# Editing a minibinder against an HTH arsR-type domain-containing protein

The target is a bacterial HTH arsR-type domain-containing protein.

Target sequence: MRDKIELFKVMSEPNRVRILMMLLQKPLCVCEITSILGLTTATVSNHLSYLRKEGFIEDEKEGKWINYRISQDIENTIVKNIIDSLPGWFSNEKEIKEDLAKVKSVDRYDIICSDKEDKKRN

Starting binder: MSDDEIIDELFEEFTRLVEEGISREEALERILRRLEEIAREGGRFGRLRLKILKPIMRLFAKFYGS

Co-folded model of the target and the binder:
């Protein structure tokens, strides 16, 4: 169990929960996520890295875009239970409802999105 | 002490209490009470983080020892 604590600590950051709730609606690129959250690209990329490392999300290249989505075929029971629980826990929270409303209207082609988000200069 | 360090200590305290023979339910109640006290004393965690931490701690307690 102690080696599993990291999964629960990943969820202790509100912005990671906001990201997961948004990705439960549809796949998004970094630019779309950054636009909705109002955070820096670096901050969002770090959150996505943690979520991917722990098995919550996957990335997929689509042309020049990198899309993130909720992982498919999750074998980790804890990860699956967290993802399955998120809508019941948070769909009615004001901050989450505001995020999800923005997901419905977000259009990556109306945002200035940089390929650097997908490649990260490092 | 950072918010992350406080959260780490809450998880560790839950573990200690259960290893000492406290039930998961009582250990969870104590941790959630401590979380609320910390939030009141310094306005720490913000409103959304508090709302996230409670169900996360409940799920952690449910999976502890499984």
């Amino acid at each position: 169990m102690r080696d599993k604590i990291e999964l629960f600590k990943v969820m202790s950051e509100p912005n990671r929960v906001r990201i997961l709730m948004m990705l439960l609606q549809k796949p998004l690129c970094v630019c779309e996520i950054t636009s909705i959250l109002g955070l820096t690209t670096a901050t969002v990329s770090n959150h996505l890295s943690y979520l991917r490392k722990e098995g919550f999300i996957e990335d997929e290249k689509e042309g020049k875009w990198i899309n993130y989505r909720i992982s498919q075929d999750i074998e980790n029971t804890i990860v699956k239970n967290i993802i399955d629980s998120l809508p019941g826990w948070f769909s009615n929270e004001k901050e989450i409802k505001e995020d999800l409303a923005k997901v419905k209207s977000v259009d990556r082609y109306d945002i200035i999105c940089s390929d650097k988000e997908d490649k990260k200069r490092n | 002490m950072s918010d992350d360090e406080i959260i780490d200590e809450l998880f560790e305290e839950f573990t200690r209490l259960v290893e000492e023979g406290i039930s998961r339910e009582e250990a969870l109640e104590r941790i959630l009470r401590r979380l609320e006290e910390i939030a009141r004393e310094g306005g720490r965690f913000g409103r959304l983080r508090l709302k996230i931490l409670k169900p996360i701690m409940r799920l952690f307690a449910k999976f502890y020892g499984s």

All structures and binding effects here are model predictions, so experiments might tell a different story.

## The hydrophobic face of binder helices 1 and 3

The F11M and I56Y candidate is predicted to bind far less tightly than the parent sequence, meaning the best design so far, and is dropped. In the parent, binder Phe11 and Ile56 meet target Phe8 from helices 1 and 3, with Ile56 also touching target Met11 and Trp89. Tyrosine may crowd this patch, but the candidate cannot be placed reliably on the target, so its contacts are unknown.

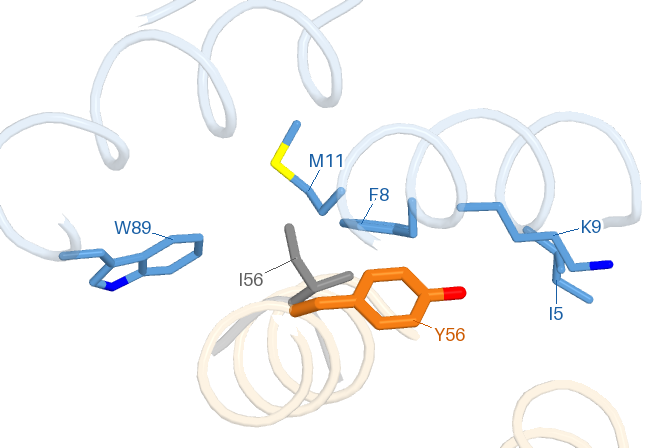
I56Y with target Phe8, Met11 and Trp89; the old side chain is gray, the new one orange and target residues blue. Here and below, any dashes link polar atoms that lie close in one sampled model; only those that persist from model to model count as bonds in the text.

Computationally, the binder carrying I52T and Y64M compares very unfavorably with the parent sequence, which stays. Binder Ile52 lies against target Pro14, Val17 and Phe90, whereas threonine reaches only Ser12 and Phe90. A smaller, polar residue probably covers this greasy surface poorly, though Y64M may share the blame despite keeping its contact with target Met1.

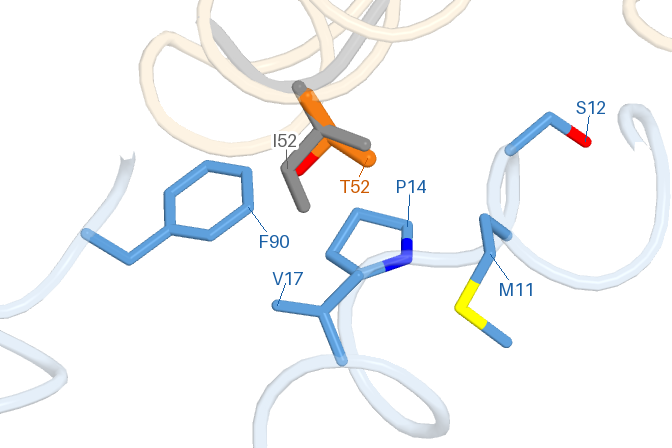
I52T with target Ser12, Pro14, Val17 and Phe90.

Evaluated together, L59M and Y64D badly hurt predicted binding and are set aside. Binder Met59 retains leucine's target neighbors, Phe8, Asn81, Ile82 and Trp89. In the binder's tail, Asp64 still touches target Met1 and gains a salt bridge to target Lys4, while binder Lys51 stops resting against target Glu93. The new charge pair may be poor compensation for an aromatic ring.

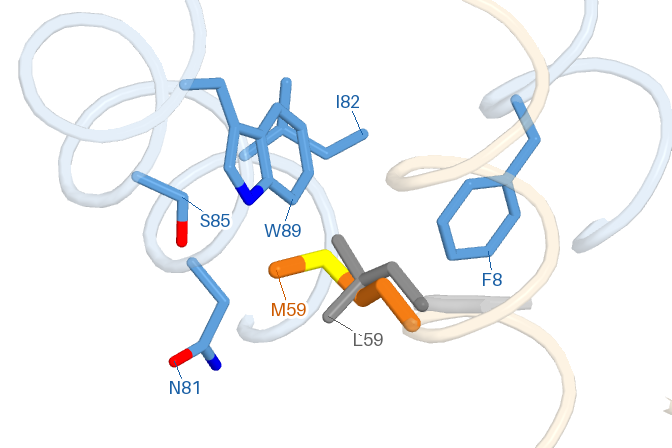
L59M with target Phe8, Asn81, Ile82 and Trp89.

For F11E with Y64M, the computed outcome is a large loss, and the parent sequence stands. No dependable bound arrangement emerges. Binder Phe11 normally covers target Ile5, Phe8 and Lys9, and stripping water from a glutamate to bury it on this mostly nonpolar patch is plausibly costly.

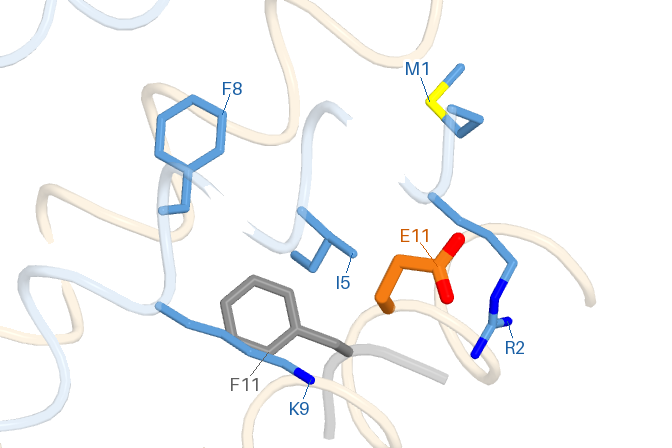
F11E with target Ile5, Phe8 and Lys9.

With I52L and G65I, the binder is expected to bind much less tightly, so neither edit is kept. Binder Leu52 retains isoleucine's partners and adds target Ser12, while binder Ile65 only grazes target Met1 and Lys4. These contacts do not explain the loss. Side-chain branching at 52 or glycine's backbone freedom at 65 could matter.

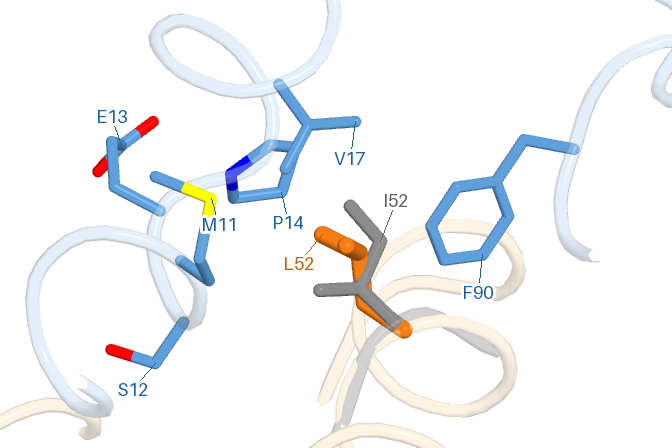
I52L with target Ser12, Pro14, Val17 and Phe90.

If the binder takes on I7H and I56L, its engagement will likely be impaired, and both are discarded. Binder His7 adds a hydrogen bond to target Ser12, but binder Leu56 trades target Trp89 for Ser12. Binder Leu53, Pro55 and Phe63 also lose packing, suggesting a poorer fit along helix 3 that the hydrogen bond cannot offset.

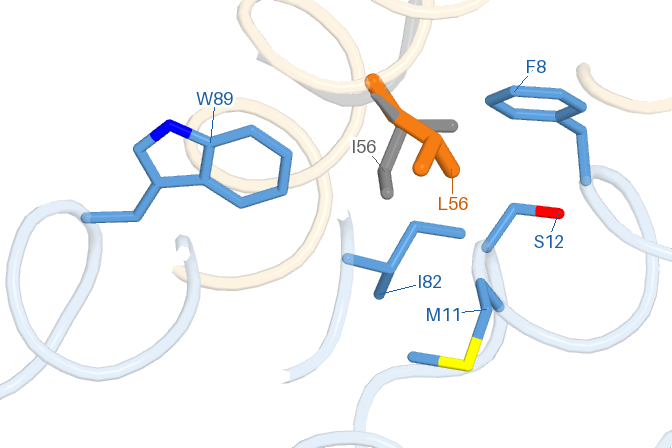
I56L with target Phe8, Met11, Ser12 and Trp89.

## Around target Pro14, Asn81 and Trp89

The R49T and F63N candidate forms a much weaker predicted complex than the parent sequence and goes no further. Binder Arg49 hydrogen-bonds to the target's Ser12 backbone, pairs with its Glu13 and leans on its Pro14; threonine hardly reaches that surface. Binder Asn63 hydrogen-bonds to target Asn81 but gives up the ring's packing against Phe8, Thr77, Ile78 and Asn81. Either loss could be decisive.

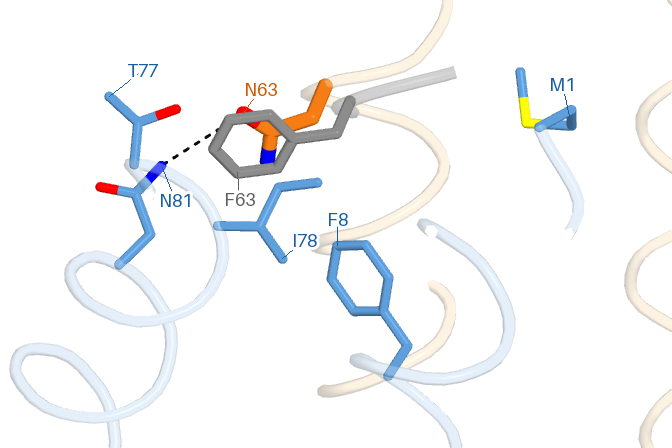
F63N with target Phe8, Thr77, Ile78 and Asn81.

In the calculations, R49S with K51I compares unfavorably with the parent sequence, which is retained. Binder Ser49 merely brushes target Pro14, losing arginine's polar links. Binder Ile51 gains contact with target Phe90 but forfeits lysine's salt bridge to target Glu93. The extra nonpolar contact apparently does not repay these losses.

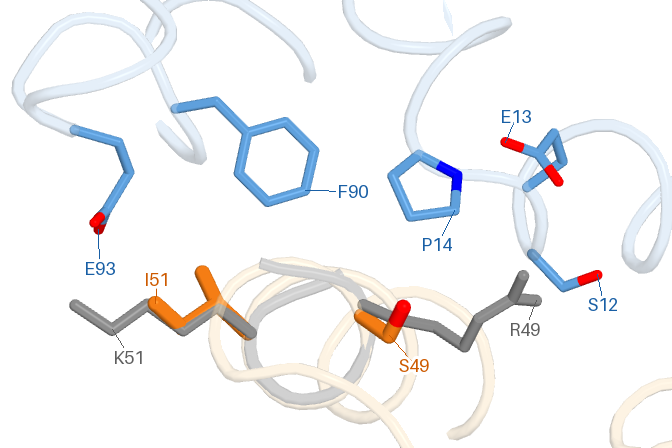
K51I and R49S with target Glu13, Pro14, Phe90 and Glu93.

Evaluated together, D8E and P55H help predicted binding, and this candidate becomes the parent sequence. Binder His55 keeps proline's contacts with target Trp89 and Phe90 and adds a hydrogen bond to Trp89, while binder Glu8 preserves the salt bridge to target Lys9. Histidine's ability to both pack and hydrogen-bond is an appealing explanation, but neither edit is tested alone, and neighboring contacts shift too.

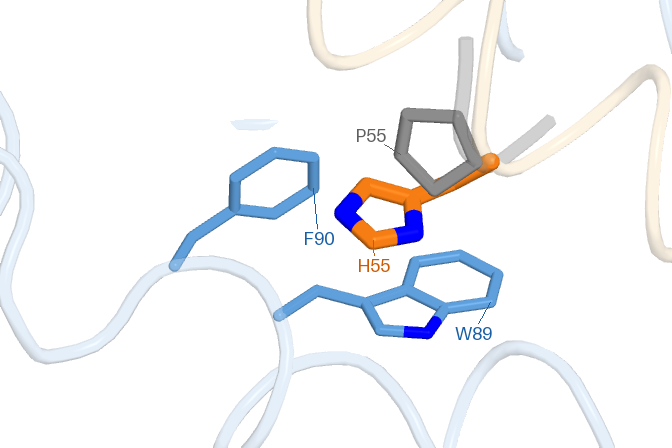
P55H with target Trp89 and Phe90.

Against this new parent sequence, the modelled outcome for L48F with I52E is a large loss, and the pair is rejected. Binder Phe48 extends beyond target Pro14 and Phe90 to Glu93, Glu95 and Ile96. Binder Glu52, however, puts a charge among the target's nonpolar Pro14, Val17 and Phe90. Burying it probably costs more than the broader contact returns.

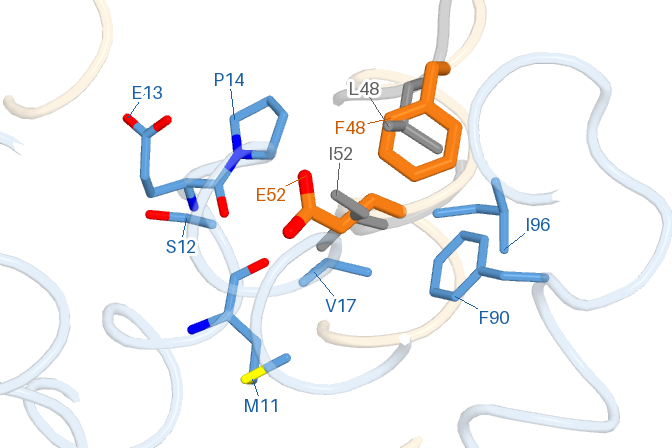
I52E and L48F with target Pro14, Val17, Phe90 and Ile96.

With R47P and L59M, the binder is expected to bind more tightly, and both edits join the parent sequence. Binder Pro47 gives up arginine's salt bridge to target Glu93 and makes no lasting contact. Flexible binder Met59 reaches target Trp89, which Leu59 no longer touches in the outgoing parent. Since L59M also appears in the losing pair with Y64D, either its value depends on context or the accompanying edits drive the results.

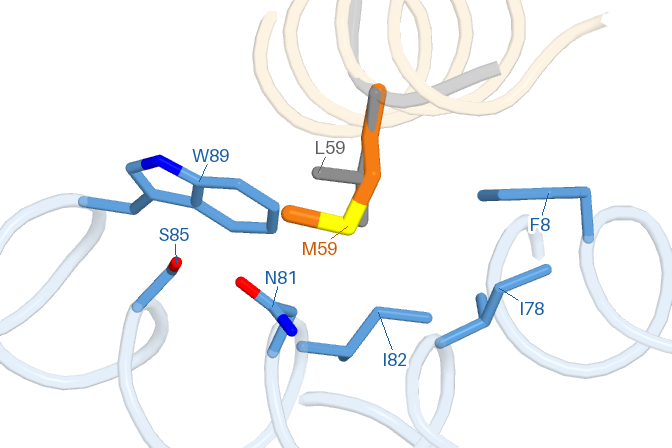
L59M with target Phe8, Asn81, Ile82 and Trp89.

## The target's N-terminal stretch and its neighbors

If the binder takes on D4E and F11Y, its engagement will likely be weakened, so the parent sequence stays. Binder Glu4 settles against target Lys9, which aspartate only skims. Binder Tyr11 keeps target Ile5 but loses Phe8, and binder Arg49 loses its hydrogen bond to the target backbone. The added hydroxyl may displace the ring from its nonpolar seat.

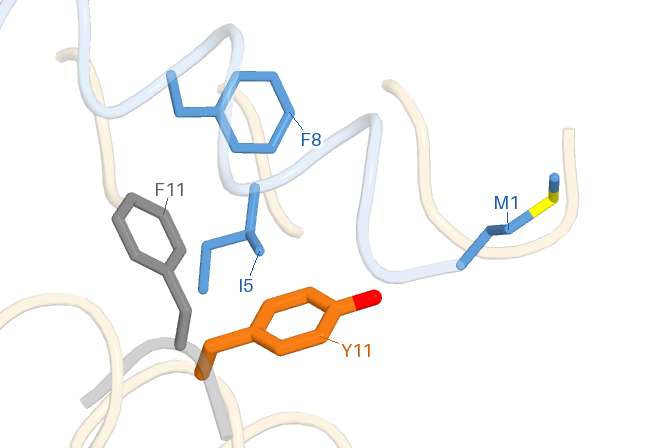
F11Y with target Met1, Ile5 and Phe8.

The E12M and S66E candidate is predicted to bind about as tightly as the parent sequence and does not replace it. Binder Met12 exchanges a salt bridge with target Arg2 for contact with Ile5, while binder Glu66 gains a backbone hydrogen bond to target Lys4. These peripheral changes may cancel out or simply matter little.

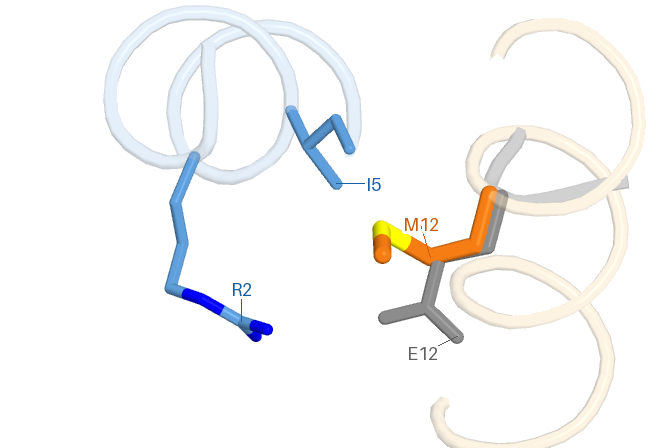
E12M with target Arg2 and Ile5.

Computationally, the binder carrying I7F and R49K fares far worse than the parent sequence and is dropped. Binder Phe7 touches target Ser12, as isoleucine does. Binder Lys49 stays on target Pro14 but loses the hydrogen bond to the Ser12 backbone. Positive charge alone may be no substitute for arginine's reach and hydrogen-bonding geometry, though bulk at position 7 could also hurt.

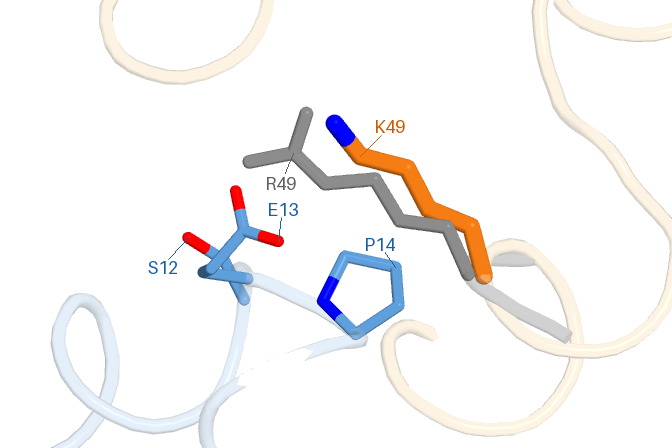
R49K with target Ser12, Glu13 and Pro14.

Evaluated together, R49E and Y64M hurt predicted binding and are not adopted. Binder Glu49 also retains target Pro14 without the backbone hydrogen bond, and binder Met64 still meets target Met1. The missing bond is again a plausible cause, but the contacts do not explain why this charge-reversing candidate suffers less than the lysine one.

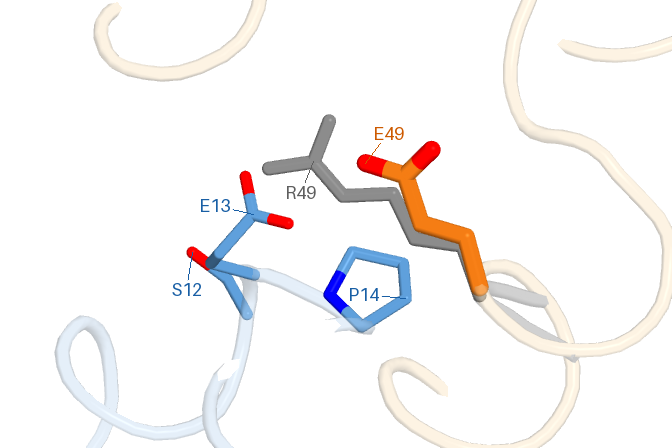
R49E with target Ser12, Glu13 and Pro14.

For H55V with F63L, the computed outcome is a large loss, leaving the parent sequence in place. Binder Val55 touches target Trp89 and Phe90, but its side chain cannot hydrogen-bond. Binder Leu63 leaves target Thr77, Ile78 and Asn81 for Phe8. The result fits useful roles for both original rings without separating them.

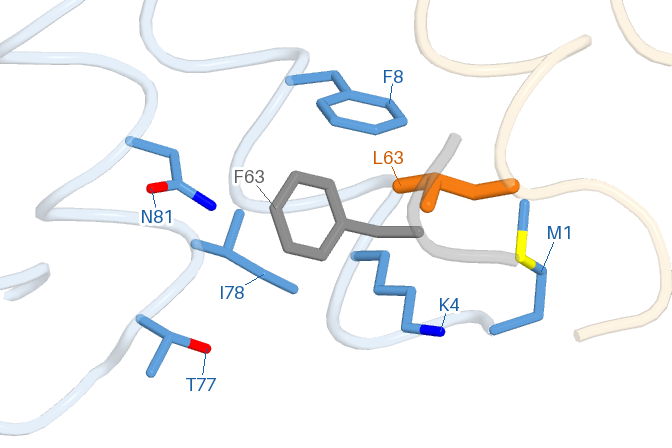
F63L with target Phe8, Thr77, Ile78 and Asn81.

## The whole interface

The best design carries D8E, R47P, P55H and L59M, and is predicted to bind far better than the starting binder.

Final binder: MSDDEIIEELFEEFTRLVEEGISREEALERILRRLEEIAREGGRFGPLRLKILKHIMRMFAKFYGS

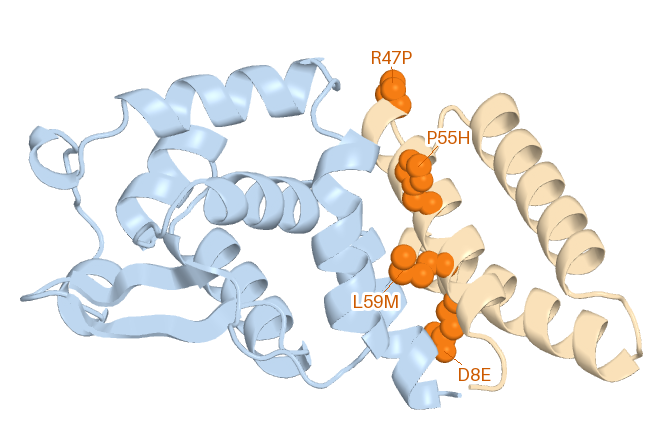
The final complex, with the target pale blue, the binder pale orange and side chains changed from the start as orange spheres.

The predictions favor a closely fitted hydrophobic face on the binder: Phe11 against target Ile5 and Phe8, Ile52 against target Pro14, Val17 and Phe90, Ile56 and Met59 around target Phe8, and Phe63 against target Thr77 and Ile78. Around it they favor polar side chains with the right reach: binder Arg49 to the target's Ser12 backbone, His55 to target Trp89, and an acid at position 8 for target Lys9. Binder positions 12 and 66 appear more tolerant.

They argue against polar or charged residues at binder positions 11 and 52, replacing Arg49, and removing the rings at 63 and 64. Even swapping isoleucine for leucine at 52 or 56 accompanies weaker predicted binding. Because every candidate pairs two edits, each single-position preference remains an inference.